The target is a TonB C-terminal domain-containing protein from Flavobacterium.

Target sequence: MKKIILLFITFLCIQNSFSQISIPENDIQKRTYNNEEVQVKAEFPNGERKFNEFVLENFKNKFHKDFPNAVLVGFIVDIDGSVNDIEIISGASNATAKKIKKIIKTSPKWLPGEHEGYRVKTKVITTLKLHL

Starting nanobody, numbered sequentially along the chain: QVQLVESGGRLVQTGGSLRLSCAASGDISSIDLMGWFRQAPGKEREFVAAIMSKGGGTYYADSVAGRFTISRDNAKNTVALQMNSLKPEDTAIYYCAAFEFEEGSSFQWYWGQGTQVTVSS

Structure prediction before any mutation:
């Protein structure tokens, strides 16, 4: 009975020592990268033209007089392809920017960025080219 | 935490050229984008040009595309705007701006105090 308990305590101490010598986590996936610096860029399904079309098609109240030609936007593409942290940087009124942000929130999943063989969070800053 | 100081605004003739400069100081390592906005009297501030702090991406308003060129000097932490073929409608106060994403939080804008550009006929 005492010898079995001592062996169990010794085993727990060895396991705790191995836990203190932890293998480092994947440092590549801890970073958020600019889309320009990753080896495989984050991308809307079927490319930039389709992203522009997605935003335009979902813009229900199209008025050619106040409709913006180009809008600079920024957001994060997560490793699962979801789009977060959306900012309308320039090119739209406050009211139009709110509509565009809501549309981008409904984006289908993007192809995530890849760097050093891993999917990574990616900052995307791009121009929406919206035709009038 | 980020300070921006513009220089180079002055009076020029139509068709002339002008170079603006913006020096950035402070906590600049997290800045994603630097650029220029302008505001004419009685109008809203409008985007002019921007450059990525990392990589080579540049962005221009349609009204200035082909006439203005934005550039960056990383050694001096400066951004410059070369303005060619100037028109009277380019008359405005030009503001340097910096923009950063904070993951999981709000975006942050930083603004300079502005430099006056006047284009006379």
């Amino acid at each position: 009975m005492k010898k079995i308990i001592l062996l169990f305590i010794t085993f727990l101490c060895i396991q705790n020592s191995f836990s203190q010598i932890s293998i480092p986590e994947n440092d590549i996936q801890k970073r958020t990268y600019n889309n320009e610096e990753v080896q495989v860029k984050a991308e809307f399904p079927n490319g930039e033209r389709k992203f522009n079309e997605f935003v335009l098609e979902n813009f229900k109240n199209k008025f050619h007089k106040d409709f913006p030609n180009a809008v600079l936007v920024g957001f994060i593409v997560d490793i699962d392809g979801s789009v977060n942290d959306i900012e309308i940087i320039s090119g739209a009124s406050n009211a139009t920017a709110k509509k565009i942000k809501k549309i981008i929130k409904t984006s289908p999943k993007w192809l995530p960025g890849e760097h050093e063989g891993y999917r990574v969070k990616t900052k995307v800053i791009t121009t929406l080219k919206l035709h009038l | 935490q980020v300070q921006l100081v513009e220089s180079g605004g002055r009076l020029v003739q139509t068709g002339g050229s002008l170079r603006l400069s913006c020096a950035a100081s402070g906590d600049i390592s997290s800045i994603d984008l630097m650029g220029w906005f302008r505001q004419a009297p009685g109008k809203e501030r409008e985007f002019v040009a921007a450059i990525m702090s990392k990589g080579g991406g540049t962005y221009y308003a349609d009204s200035v595309a082909g006439r203005f060129t934005i550039s960056r000097d990383n050694a001096k932490n400066t951004v410059a705007l070369q303005m060619n073929s100037l028109k009277p409608e380019d008359t405005a106060i030009y503001y340097c701006a910096a923009f950063e994403f904070e993951e999981g939080s709000s975006f942050q804008w930083y603004w300079g105090q502005g430099t006056q550009v006047t284009v006379s006929s």

All structures and binding effects described here were predicted by computation, and none was measured.

## Design 1: Two CDR3 phenylalanines

The changes F101L and F107L left predicted binding essentially unchanged, so the starting nanobody remained the parent. Leu101 kept the phenylalanine's contacts with target Gly74, Phe75, Ile76 and Lys123, and also reached Glu87. Leu107 still lay against target Glu87 but no longer met Asp85 or Ile86. Smaller hydrophobic side chains seemed adequate at both sites.

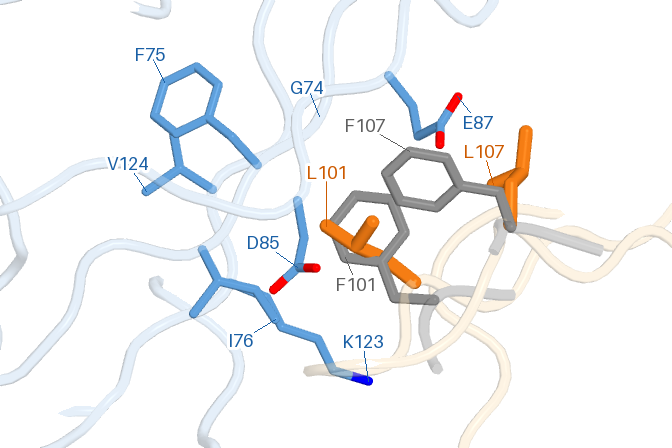
F101L and F107L near target Ile76, Glu87 and Lys123, with old side chains in gray, new ones in orange and target residues in blue. These views use one predicted model apiece and draw its polar contacts as dashes; the text counts only contacts that most of the models share.

## Design 2: Changes in all three CDRs

Combining D32E, Y59F, E103W and F107E brought a large predicted loss. No reliable binding arrangement emerged, so only the parent's contacts offered clues. There, binder Asp32 and Glu103 formed salt bridges with target Lys123 and Lys121, and Tyr59 hydrogen-bonded to the backbone of target Ile125. Tryptophan could not replace a salt bridge, and Glu107 may have brought negative charge too near target Asp85 and Glu87.

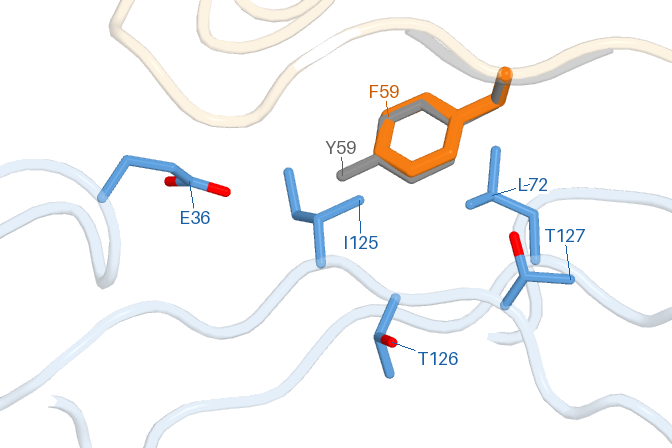
Y59F, laid onto the parent's pose, beside target Leu72, Ile125 and Thr126.

## Design 3: Position 32 and CDR3

With D32L, E103G, G104N and F107L, the modelled interface deteriorated. The binder's placement was uncertain. This design removed both acids that had paired with target Lys123 and Lys121, and replaced Gly104, whose backbone had hydrogen-bonded to target Asp85. These seemed likelier causes than F107L, which design 1 had tolerated.

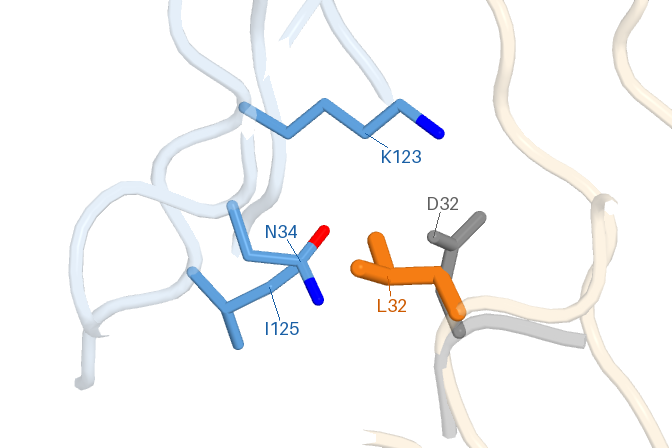
D32L near target Asn34, Lys123 and Ile125.

## Design 4: Leucine at four positions

M52L, F99L, F101L and F107L together made no appreciable difference to predicted binding. In CDR2, Leu52 retained the methionine's contact with target Ile125 and added Glu36. Leu99 held on to target Ile89 but lost Glu87, while Leu107 touched only Glu87. Leu101 gave up target Phe75 and Ile76 but formed a backbone hydrogen bond to Lys123. The gains and losses apparently balanced, and the parent was kept.

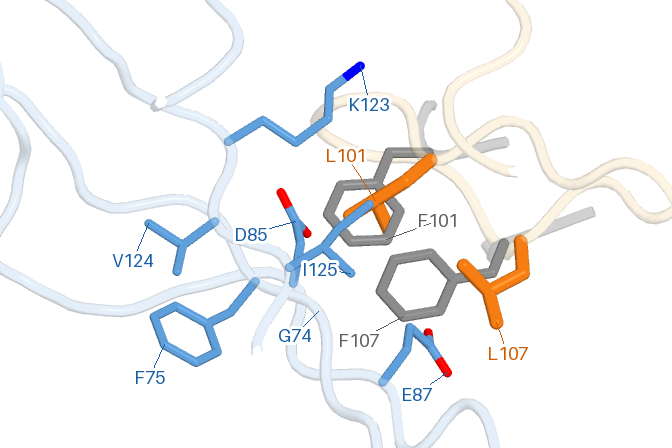
F101L and F107L among target Gly74, Phe75, Glu87 and Lys123.

## Design 5: Positions 101 and 109

Pairing F101L with W109Y was also neutral in the model, and neither change was kept. Leu101 lost target Gly74 but again made the backbone bond to Lys123. Trp109 had rested on target Ile89, whereas Tyr109 lay against Glu87 and hydrogen-bonded to it. Trading a hydrophobic contact for a polar one brought no evident advantage.

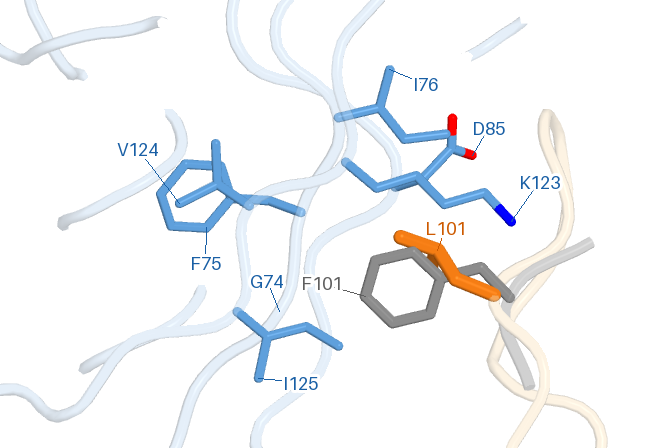
F101L beside target Phe75, Ile76 and Lys123.

## Design 6: Position 55 and CDR3

G55K, F99S, G104D and F107H were predicted to weaken binding greatly. The model could not place this binder with confidence. In the parent, Phe99 and Phe107 covered the target surface around Glu87, with Phe99 reaching Ile89, and polar replacements probably suited it less than leucine had. Asp104 may also have been repelled by target Asp85. Binder Gly55 had made no persistent contact.

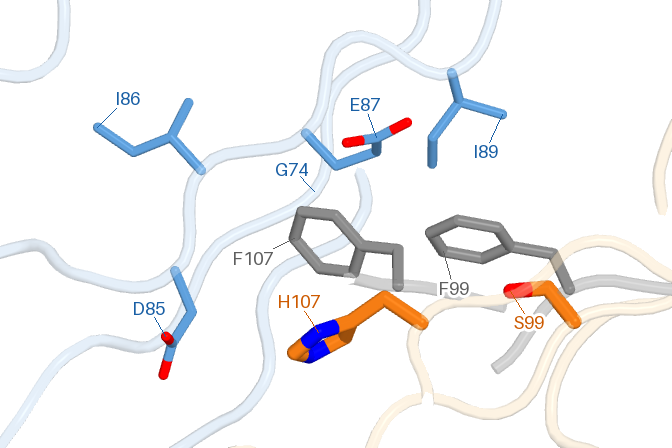
F107H and F99S, laid onto the parent's pose, near target Asp85, Glu87 and Ile89.

## Design 7: Neighbors in CDR3

F101L with E102R gave a predicted gain, and this design became the parent. Leu101 preserved the contacts with target Gly74, Phe75, Ile76 and Lys123 and added the backbone bond to Lys123. Glu102 had lacked a regular partner, and Arg102 only grazed target Ile76 and Asp85. Elsewhere, binder Leu33 reached target Ile89, and Trp109 hydrogen-bonded to Glu87.

Earlier designs containing F101L had not gained, so reversing the charge near acidic Asp85 may have helped, although E102R was never tested alone.

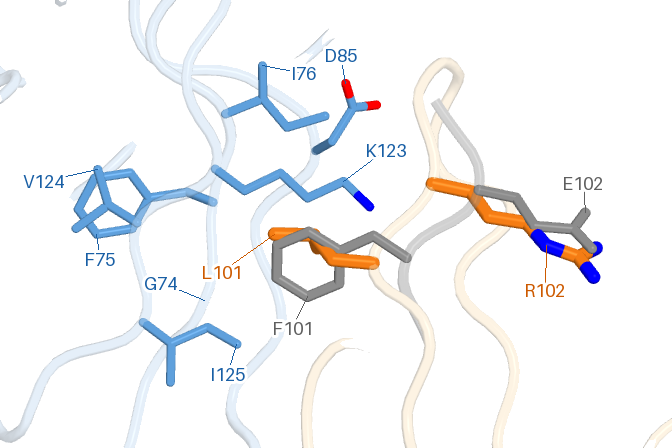
F101L and E102R near target Ile76, Asp85 and Lys123.

## Design 8: The three loops

Adding L33I, G55S, E103L and G104E produced a steep predicted loss. No dependable structure of the complex resulted. Leucine could not reproduce Glu103's hydrogen bond to target Thr32 or its salt bridge with Lys121, and Glu104 put an acid where glycine had bonded to target Asp85. Branching at Ile33 might also have disturbed the contact with target Ile89, but these effects could not be separated.

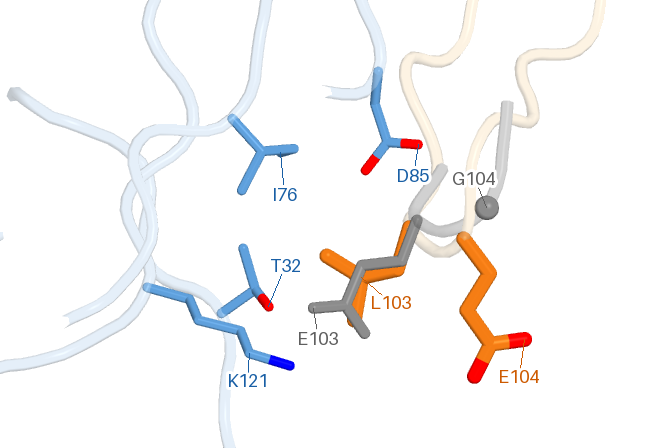
E103L and G104E near target Thr32, Asp85 and Lys121.

## Design 9: Positions 54 and 57

The modelled interface improved with the CDR2 changes K54I and G57S, and both were carried forward. Lys54 had formed a salt bridge with target Glu37, in a helix. Ile54 instead packed against Asn34, Glu36 and Glu37, while Ser57 brushed Glu36 where glycine had made no lasting contact. An exposed salt bridge competes with water and can be worth little, so broader packing may have outweighed it.

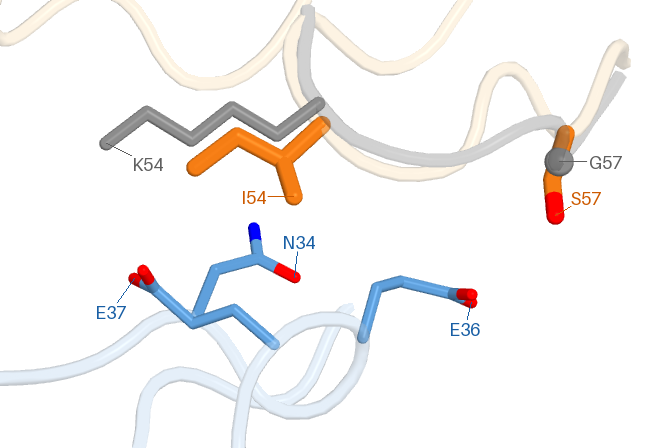
K54I and G57S beside target Asn34, Glu36 and Glu37.

## Design 10: Positions 32 and 55

D32Y and G55R were predicted to weaken binding. The nanobody took up a different pose, in which Tyr32 lay against target Ile125 and the salt bridge from Asp32 to Lys123 was gone. Gly55 had lightly touched target Glu36, but Arg55 found no consistent partner despite its complementary charge. Either replaced residue may have helped to hold the parent's orientation.

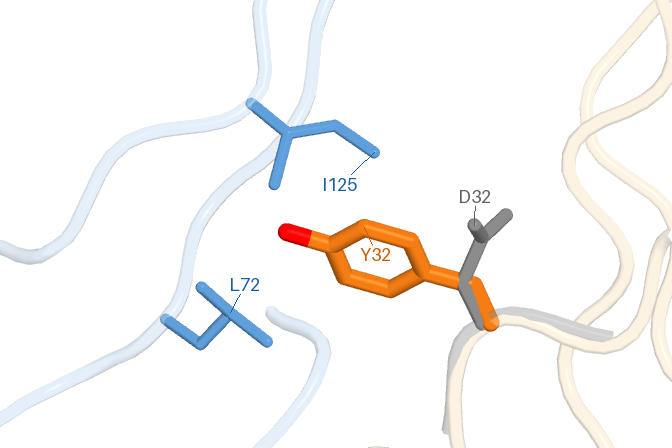
D32Y, with the parent laid onto the new pose, near target Leu72 and Ile125.

## Design 11: Position 59 and late CDR3

Y59F, S106P, F107L and W109Y yielded a predicted gain and a new parent. Tyr59 by now contacted only target Leu72, so its hydroxyl had no bond to lose, and Phe59 extended the packing to Ile125 and Thr126. Leu107 stayed on target Glu87, added a backbone hydrogen bond to it and reached Ile89. Pro106, unlike serine, just touched Glu87 and may have stiffened the loop. Tyr109 lost the tryptophan's bond to Glu87 and only skimmed Ile88 and Ile89.

Framework residues Phe37 and Phe47 gained contacts with target Ser90 and Leu72, respectively, and Ser57 hydrogen-bonded to target Glu36. Binder Phe99 lost Glu87 and Ile125. The benefit could not be assigned to any one change.

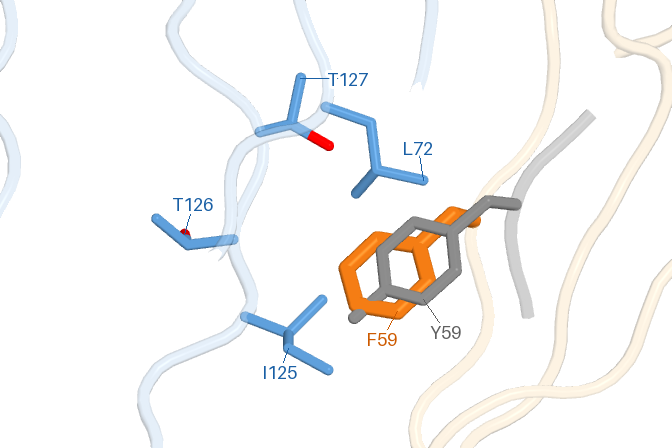
Y59F beside target Leu72, Ile125 and Thr126.

## Design 12: Positions 32, 52, 59 and 104

After D32W, M52Q, F59T and G104K, the modelled interface deteriorated sharply. No convincing bound arrangement was found. Tryptophan removed the acid facing target Lys123, while glutamine and threonine put polar groups where Met52 and Phe59 had covered target Ile125. Lys104 might have complemented target Asp85, but that position may depend on glycine's backbone freedom.

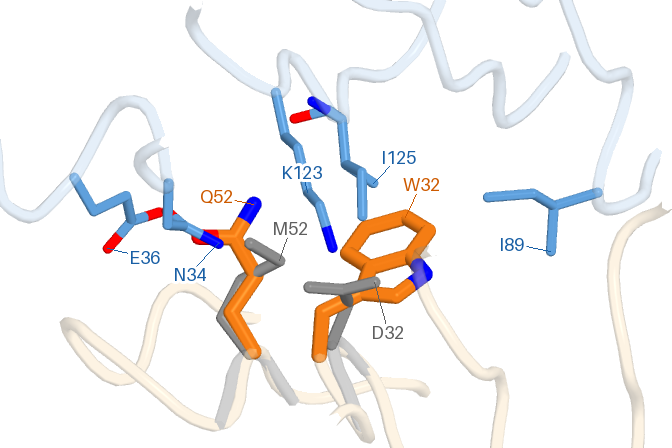
D32W and M52Q, laid onto the parent's pose, near target Glu36, Lys123 and Ile125.

## Design 13: Position 109

On its own, Y109D was predicted to strengthen binding, and it was retained. Tyr109 had made only glancing contact with target Ile88 and Ile89, and Asp109 made no stable contact with the target. The contacts did not explain the gain, though they suggested that a ring was dispensable here.

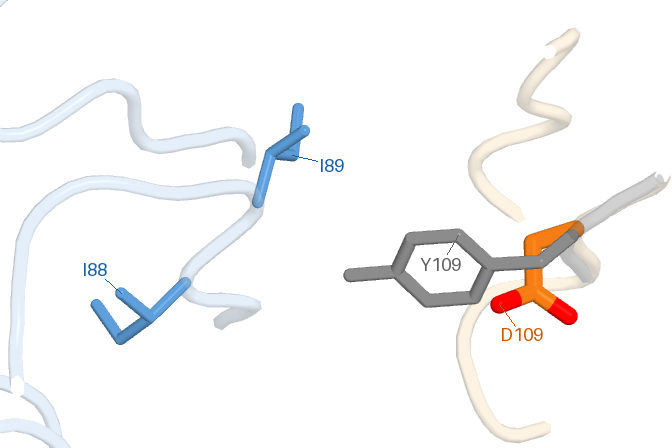
Y109D near target Ile88 and Ile89.

## Design 14: Positions 52 and 57

Predicted binding held level with M52L and S57A, so the parent stayed. Leu52 again kept target Ile125 and added Glu36, which binder Ile54 also contacted. Ala57 lacked the hydroxyl that had hydrogen-bonded to Glu36. Either that bond contributed little or the added packing made up for it.

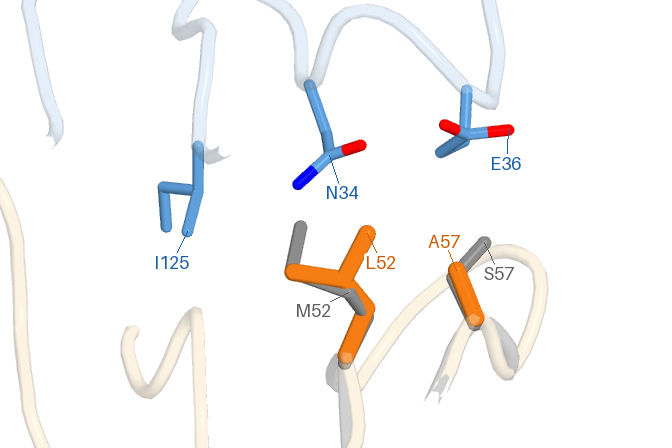
M52L and S57A near target Asn34, Glu36 and Ile125.

## Design 15: Position 55

The single change G55T caused a large predicted loss. Thr55 pressed against target Glu36, which glycine had only grazed, and binder Ser57 lost its hydrogen bond to that residue. Design 14 had tolerated losing the same bond, so this was probably not the whole cause. The CDR2 turn may need a backbone shape that favors glycine, consistent with the losses in designs carrying lysine, serine or arginine here.

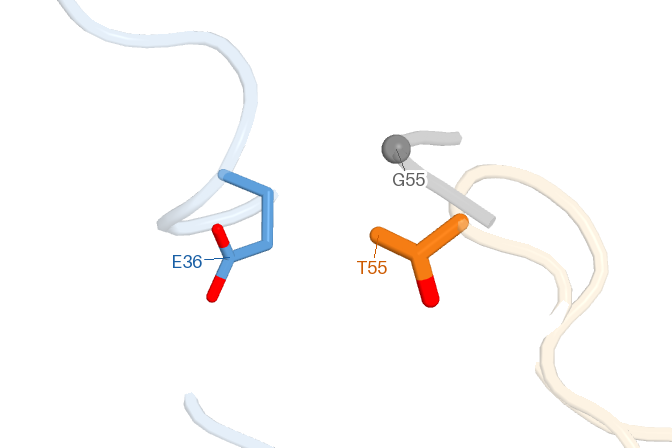
G55T beside target Glu36.

## What the predictions favor

Design 13 was the best overall, with a confidently modelled interface and a large predicted gain over the start. It carried K54I, G57S, Y59F, F101L, E102R, S106P, F107L and W109D.

Final sequence: QVQLVESGGRLVQTGGSLRLSCAASGDISSIDLMGWFRQAPGKEREFVAAIMSIGGSTFYADSVAGRFTISRDNAKNTVALQMNSLKPEDTAIYYCAAFELREGSPLQDYWGQGTQVTVSS

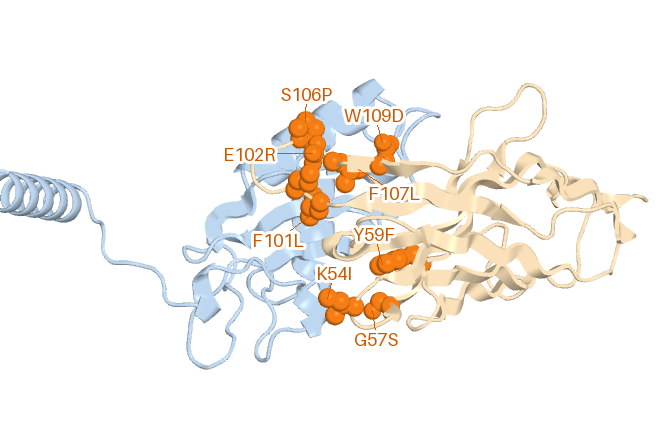
The final complex, with the target in pale blue, the binder in pale orange and side chains that differ from the start as orange spheres.

The predictions favored hydrophobic cover over the target's strands. Binder Met52 and Phe59 covered Ile125, Leu33, Phe99 and Leu107 met Ile89, and Leu101 lay across Gly74 to Ile76. Framework Phe37 and Phe47 extended this cover around Ser90 and Leu72. Leucine generally sufficed at positions 52, 99, 101 and 107, while the backbones of Leu101 and Leu107 bonded to target Lys123 and Glu87. Near the helical Glu36 and Glu37, the favored pair was hydrophobic Ile54 with small Ser57. Position 109 needed no aromatic ring and did best as aspartate.

The predictions also favored keeping binder Asp32 and Glu103 opposite target Lys123 and Lys121, and glycine at positions 55 and 104. Every design that replaced one of these lost predicted binding, as did those with polar replacements at 52, 99 or 107, or threonine at 59. These are the changes to avoid, although only G55T among them was tested alone.